Substitutions in a minibinder against a bacterial protein tyrosine phosphatase

The target is a bacterial protein tyrosine phosphatase: MPTKLLFVCSRNRKRSLTAEHVFAHEPHYAVRSAGTEAGARTKLTPGLLGWADVVFVMEIKHRDWIQRRYSDLVANKPLVNLLVADNYACMDEELVDILISRVTTYLSEP

The starting binder: MSVEEIVRRIREEIEAIKNPYIRRFAEKVLEKAEEEGWGNLSPESLERIRQLEAINPHLAEKFREAARVAQ

The two are predicted to dock like this:
């Protein structure tokens, strides 16, 4: 019964994909990622939003994009902004550290 | 159990972590704790140990045990 985590950025090639890779092998979590833009590596769908227990976004524009289109699907689940700017290559070591720190900060809250 | 033995077990558990990203995160937490001294952990180190709880609760508890015993 792993907690289902969905990571969302614009194109799903750097930030959200990195988050998926980092957490994919943790036994407490099932992890997927997607992008809001039409050309994203994996395009965000209502099915992915429905699947997730927690939705992590990288910027406020991603949260707003989801809420405008799919507010009913996220009304009763956390939609958490990690505040991670588009400044990193995929798997950048600093990006990995930021994602671990911010995701685990949220997940360890009482 | 002594702080030294608890820390030895922490190192063994970190080395056994298969996820290299999580292992490196845990290694950094251990390195900082040893630099600070187990009886004098900074608020930043205590927060890192709390973060570790979300992914490896047994390891996080060993960190806290070392801190308690050192006090």

All structures and binding effects here come from computation, not measurement.

Step 1. What A33->V and A54->R do, basically, is leave predicted binding as it was. In binder helix 3, A54 rests against target T104 and L107, and its backbone hydrogen-bonds to target Y29. Arginine gives up Y29 and L107 and lies against target T104 and S108. Gains elsewhere, including a salt bridge from binder K28 to target E93, may compensate. Position 33 makes no lasting contact. The starting binder remains the parent sequence, which changes only when a variant outranks it.

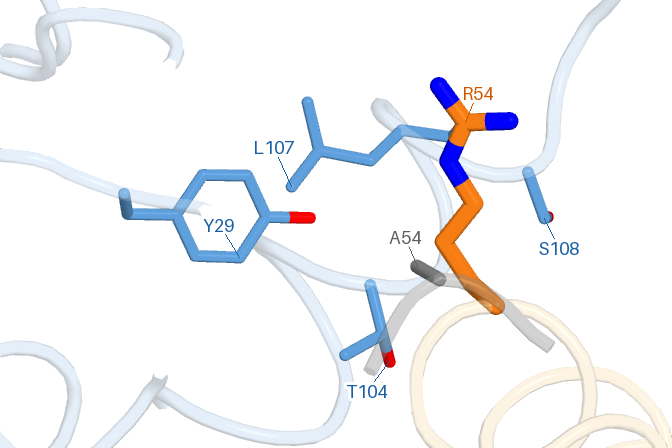
A54->R near target Y29, T104, L107 and S108, with the old side chain gray, the new one orange and target residues blue. Each close-up shows one of several predicted models, with close polar atoms joined by dashes; the text goes by what most predictions agree on, which may be fewer bonds.

Step 2. Carrying A54->G and I55->L, the binder is predicted to bind like the parent sequence. Glycine lacks alanine's methyl group and only grazes target Y29 and S108. Leucine preserves isoleucine's nonpolar contact with target T104, which may limit the cost.

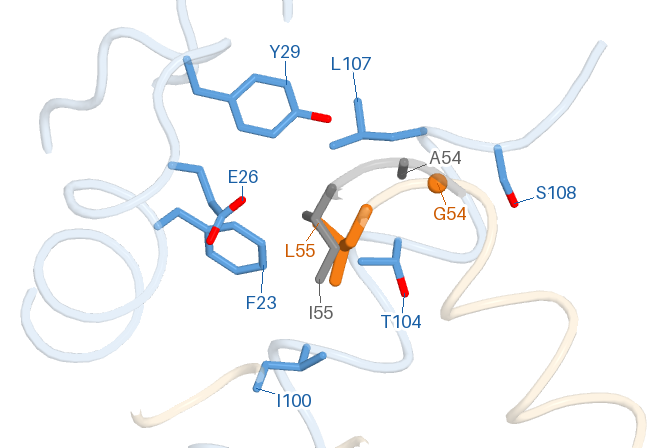
A54->G and I55->L near target Y29, T104, L107 and S108.

Step 3. Predicted binding with F25->L and R48->T holds. In binder helix 2, the F25 ring leans on target I100, which the smaller leucine hardly reaches. Threonine drops R48's faint contact with target S101. A new salt bridge from binder R24 to target D97 may offset the looser packing.

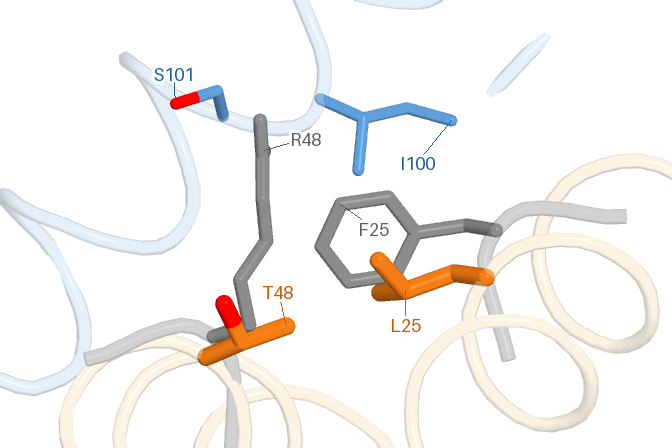
F25->L and R48->T near target I100 and S101.

Step 4. Per the calculation, the pair K28->Q and Q51->E appears to be neutral, although the binder docks differently. Its K28 salt bridge to target D97 disappears, as do its Q51 hydrogen bonds to target S101 and T105. E51 instead meets target H21 and C90, so a similar outcome can conceal a different interface.

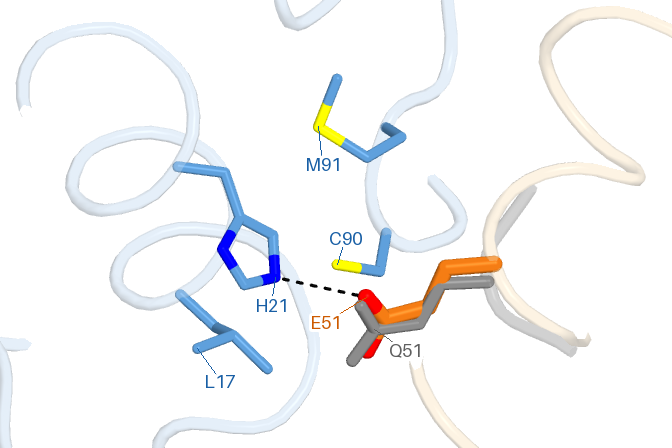
Q51->E near target H21 and C90, with the old binder laid onto the new pose.

Step 5. What H58->M and K62->Q do is boost predicted binding. Both sit in binder helix 4, and neither engages the target steadily before or after, so their contacts do not explain the gain. Both enter the parent sequence.

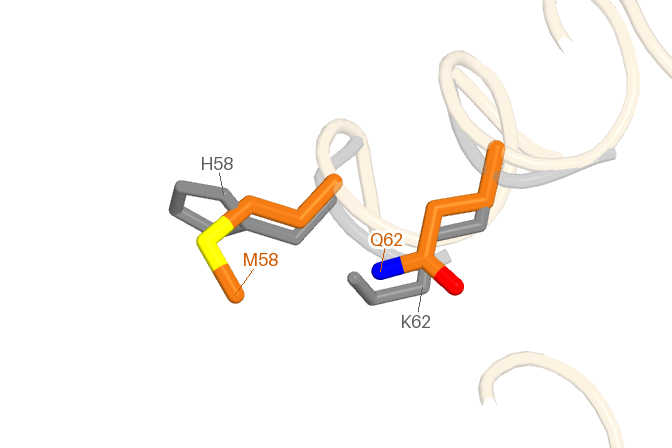
H58->M and K62->Q, with no target residue close enough to draw.

Step 6. Carrying N19->T, R48->E and Q51->A, the binder is expected to bind far worse than the parent sequence, and it cannot be placed reliably. In the parent, loop residue N19 hydrogen-bonds to target E26 and the V22 backbone, R48 to target S101, and Q51 to target S101 and T105. Alanine's side chain cannot form such bonds, threonine branches close to the backbone, and glutamate reverses a charge. Disrupting this polar network is a plausible cause, though no single substitution can be blamed.

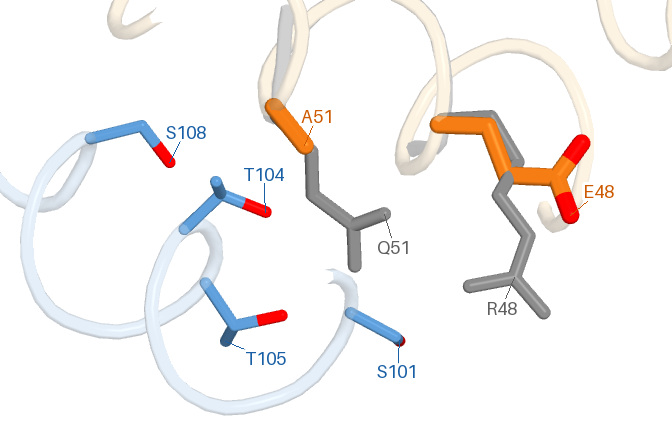
Q51->A and R48->E laid onto the earlier pose, near target S101, T104 and T105.

Step 7. Modelled binding with R50->E and A54->R worsens sharply, and no dependable complex emerges. Binder R50 donates hydrogen bonds to target S108, which a charged glutamate side chain cannot do. Since A54->R is tolerated in step 1, suspicion falls on R50->E, the combination or the changed parent.

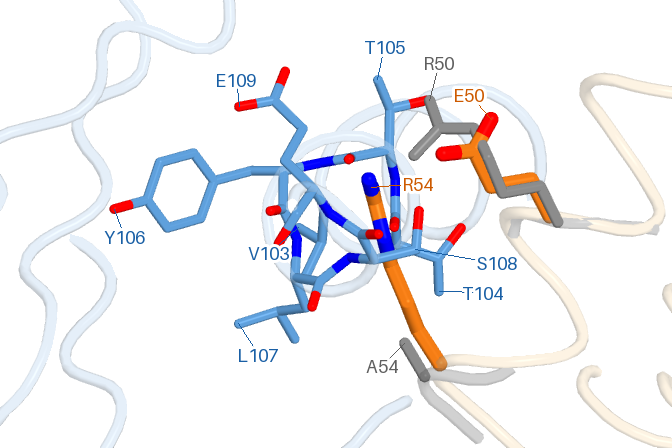
A54->R and R50->E laid onto the earlier pose, near target T104, L107 and S108.

Step 8. Per the prediction, E47->H with A54->F appears to compromise binding severely, leaving the binder's placement uncertain. Its E47 only brushes target T105, whereas its A54 fits against target T104 and L107. A phenyl ring may be too bulky there, but that effect is not isolated.

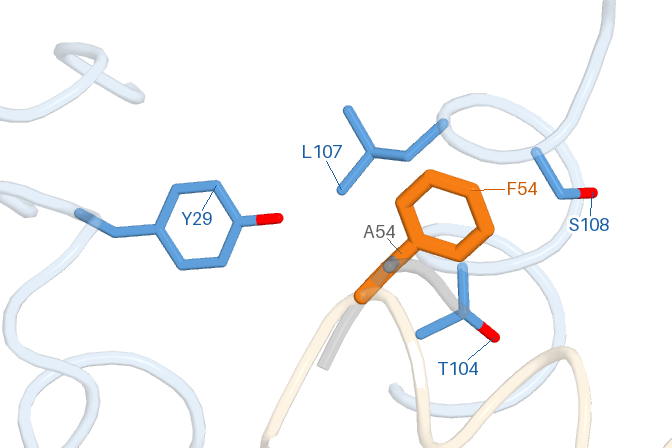
A54->F near target Y29, T104, L107 and S108.

Step 9. What R48->L and Q51->L do, basically, is reduce predicted binding. Leucine side chains cannot replace the hydrogen bonds to target S101 and T105. The binder settles differently, with L51 against target C90 and M91, suggesting that polar groups on helix 3 help set its orientation.

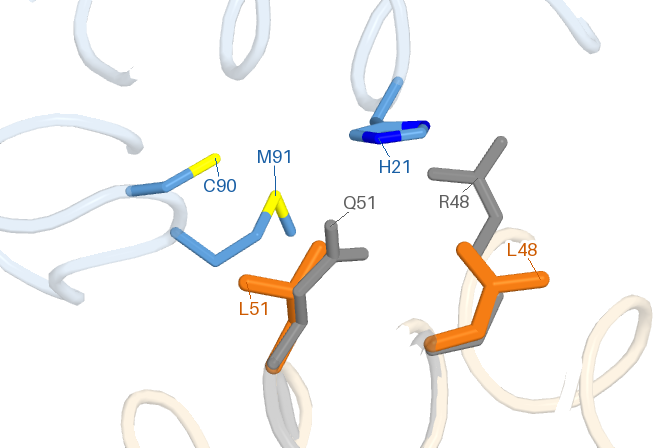
Q51->L and R48->L near target H21, C90 and M91, with the old binder laid onto the new pose.

Step 10. Carrying E27->L, A33->V and V69->A, the binder is predicted to bind better than the parent sequence. These positions, in helices 2 and 4, have no stable target contact in either version. Elsewhere, binder R24 gains a salt bridge to target D97, while some packing against target S101 and T104 is lost. The benefit may be indirect. All three substitutions are carried forward.

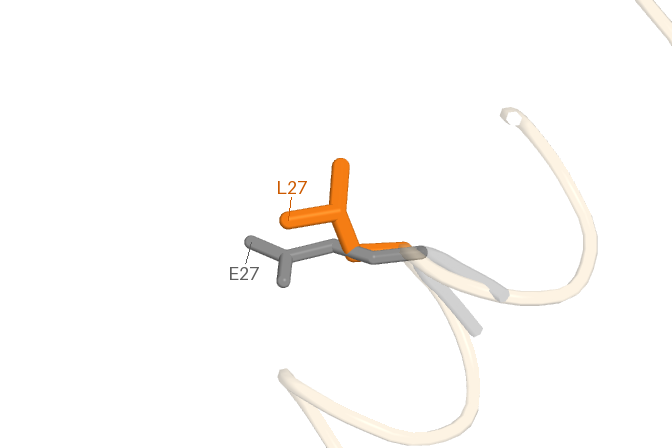
E27->L, with no target residue close enough to draw.

Step 11. Computed binding with A16->S and A54->R worsens greatly. Position 16, in binder helix 1, stays out of the interface. R54 hydrogen-bonds to the backbone of target L107 but forfeits alanine's contacts with target Y29 and T104. The Y29 bond is also lost in steps 1 and 2 without penalty, so that loss alone does not explain the drop.

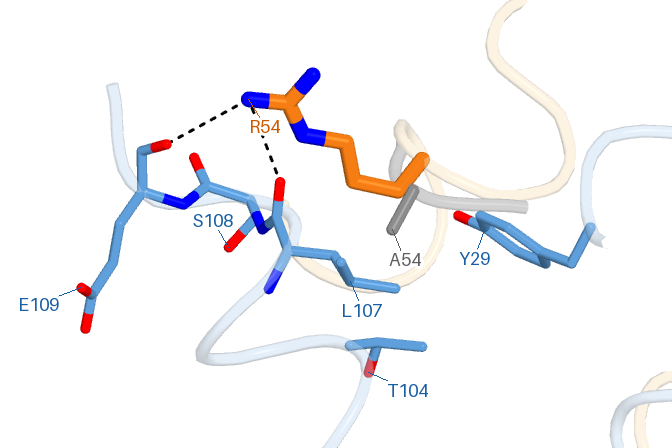
A54->R near target Y29, T104, L107 and S108.

Step 12. Per the calculation, I14->L with W38->Y appears to boost binding. These conservative substitutions lie in binder helix 1 and a loop, and neither position has a steady partner on the target. Binder I55 regains its contact with target T104, perhaps through a small adjustment of the fold. Both join the parent sequence.

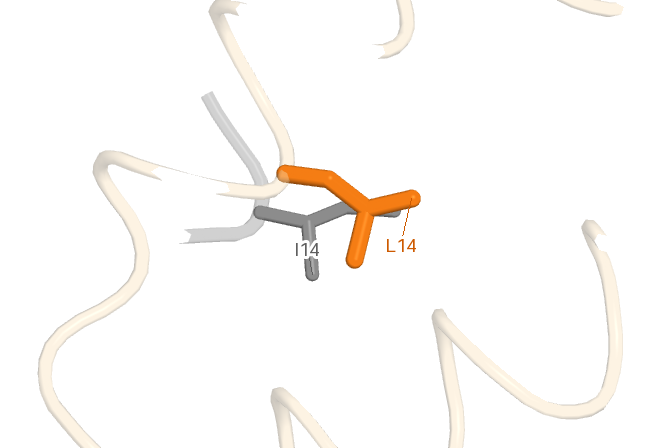
I14->L, with no target residue close enough to draw.

Step 13. What F25->L and E47->S do is greatly reduce predicted binding. Leucine again scarcely reaches target I100, serine loses a marginal contact with target T105, and binder R48 and Q51 lose hydrogen bonds to target S101. Unlike in step 3, the parent already has the bridge from R24 to target D97, so that possible compensation is unavailable.

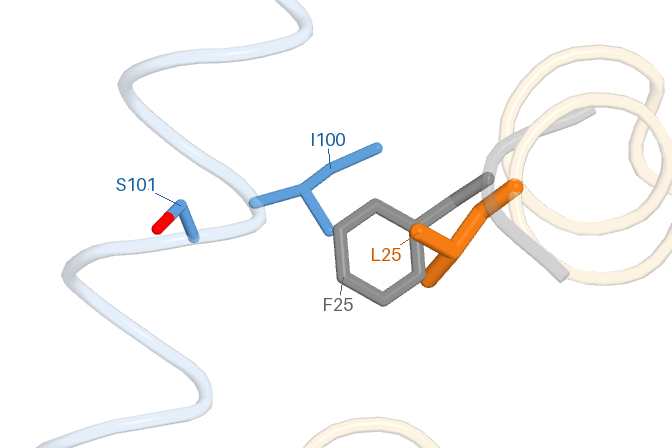
F25->L near target I100 and S101.

Step 14. Carrying K28->R and Q51->E, the binder is expected to bind far worse than the parent sequence. Arginine keeps the positive charge, yet the binder docks differently, with R28 on target H25 rather than D97. E51 meets target H21 and C90, as in step 4. That alternative arrangement may match the starting binder but fall short of this improved parent.

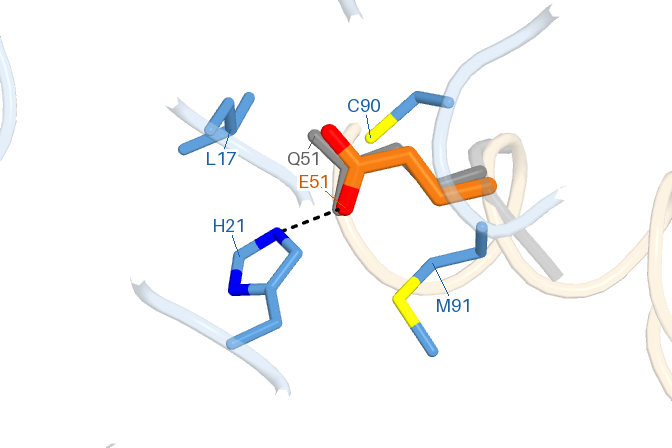
Q51->E near target H21 and C90, with the old binder laid onto the new pose.

Step 15. Predicted binding with K28->Q and E53->D worsens steeply, and no trustworthy placement is found. Neutral glutamine cannot keep lysine's salt bridge to target D97. Binder E53 has no lasting target contact, but aspartate is a poorer helix former and could unsettle helix 3. Either substitution may contribute.

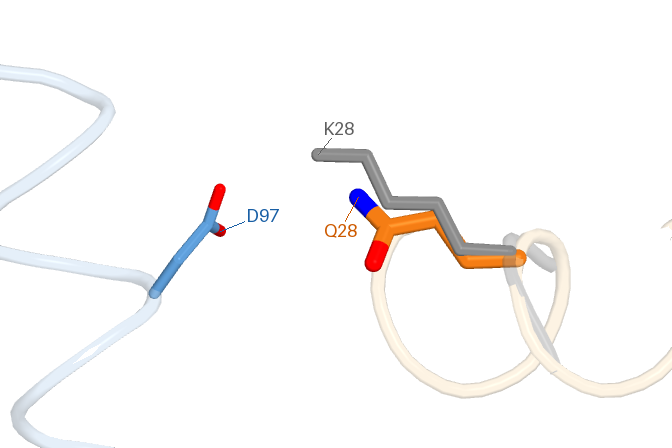
K28->Q laid onto the earlier pose, near target D97.

Step 16. Per the prediction, Y21->W with E47->Q appears to boost binding. In binder helix 2, tryptophan lies against target V22, M91 and V96, just as tyrosine does, and its larger ring system may cover this hydrophobic patch more fully. Position 47 still only skims target T105, and binder R48 loses its bond to target S101. The two substitutions share the credit and enter the parent sequence.

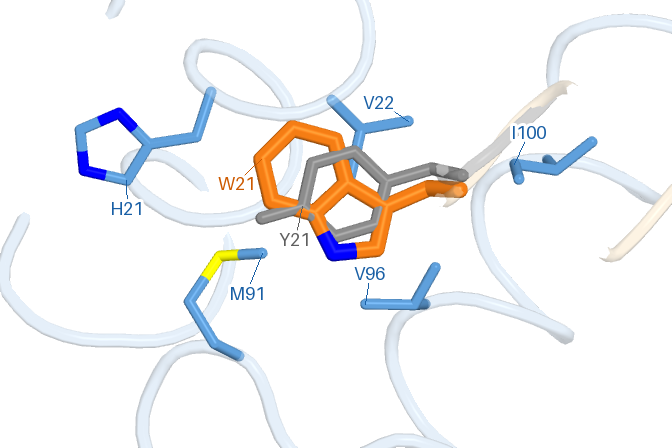
Y21->W near target V22, M91 and V96.

Step 17. What W21->Y, V29->I and R50->E do is cut predicted binding sharply. Tyrosine offers the same target patch a smaller ring, and binder Q51 loses its bond to the backbone of target S101. Position 29 stays outside the interface, while position 50 only grazes target S108 with either charge. These modest contact changes do not single out a cause.

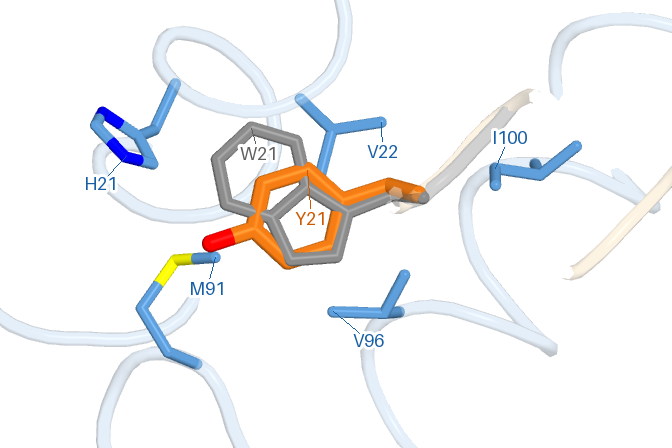
W21->Y near target V22, M91 and V96.

Step 18. Carrying W21->Y, P57->K and F63->W, the binder is predicted to bind far worse than the parent sequence. Its Y21 keeps the hydrophobic patch and adds target H25, while in helix 4, K57 reaches target S108 and W63 brushes target H28. The binder shifts, losing the bonds from its Q51 to the target S101 backbone and from its A54 to target Y29. Replacing proline or enlarging the ring at 63 may displace neighbouring helix 3.

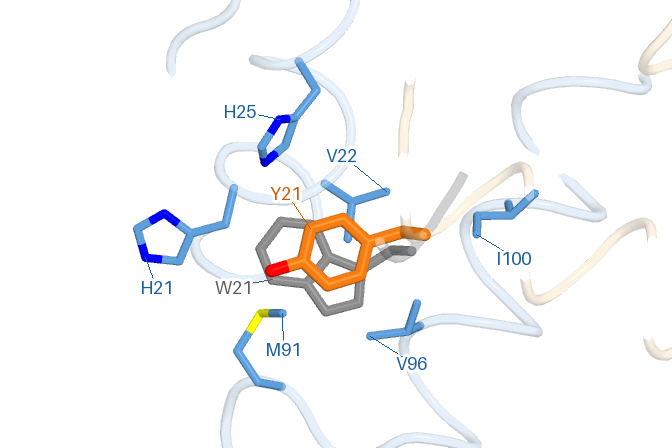
W21->Y near target V22, H25, M91 and V96.

The best design overall comes from step 16 and is predicted to bind far better than the starting binder: MSVEEIVRRIREELEAIKNPWIRRFALKVLEKVEEEGYGNLSPESLQRIRQLEAINPMLAEQFREAARAAQ

It carries I14->L, Y21->W, E27->L, A33->V, W38->Y, E47->Q, H58->M, K62->Q and V69->A.

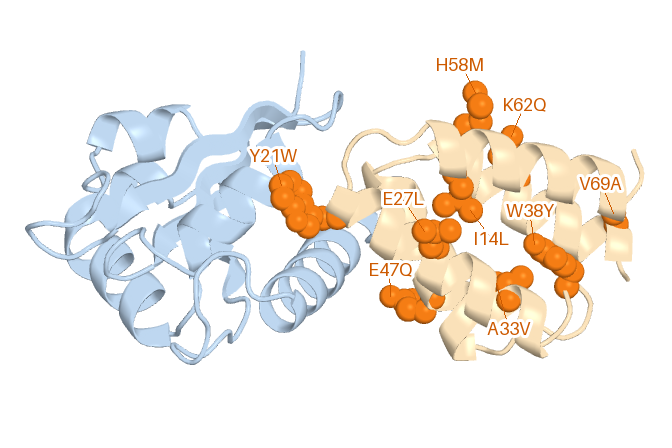
The final complex, with the target pale blue, the binder pale orange and side chains that differ from the start as orange spheres.

Against this target, the predictions favor a hydrophobic centre with polar contacts around it. On binder helix 2, that means a large aromatic at 21, preferably tryptophan, for target V22, M91 and V96, with nonpolar I22 and F25 covering target I100. Positive side chains at binder 24 and 28 complement target E93 and D97, while binder N19 hydrogen-bonds to target E26 and the V22 backbone. On helix 3, the favored residues are a neutral amide at 51 for target S101 and T105, a small alanine at 54 beside target Y29, T104 and L107, and an aliphatic side chain at 55 for target T104.

The predictions argue against glutamate at binder 50, acidic or nonpolar residues at 51, bulk at 54, and replacing F25 or K28. All these substitutions come in combinations, and several are tolerated in the starting binder, so context matters. Most of the retained substitutions make no steady target contact, so the predictions also favor keeping the interface residues while varying the scaffold behind them.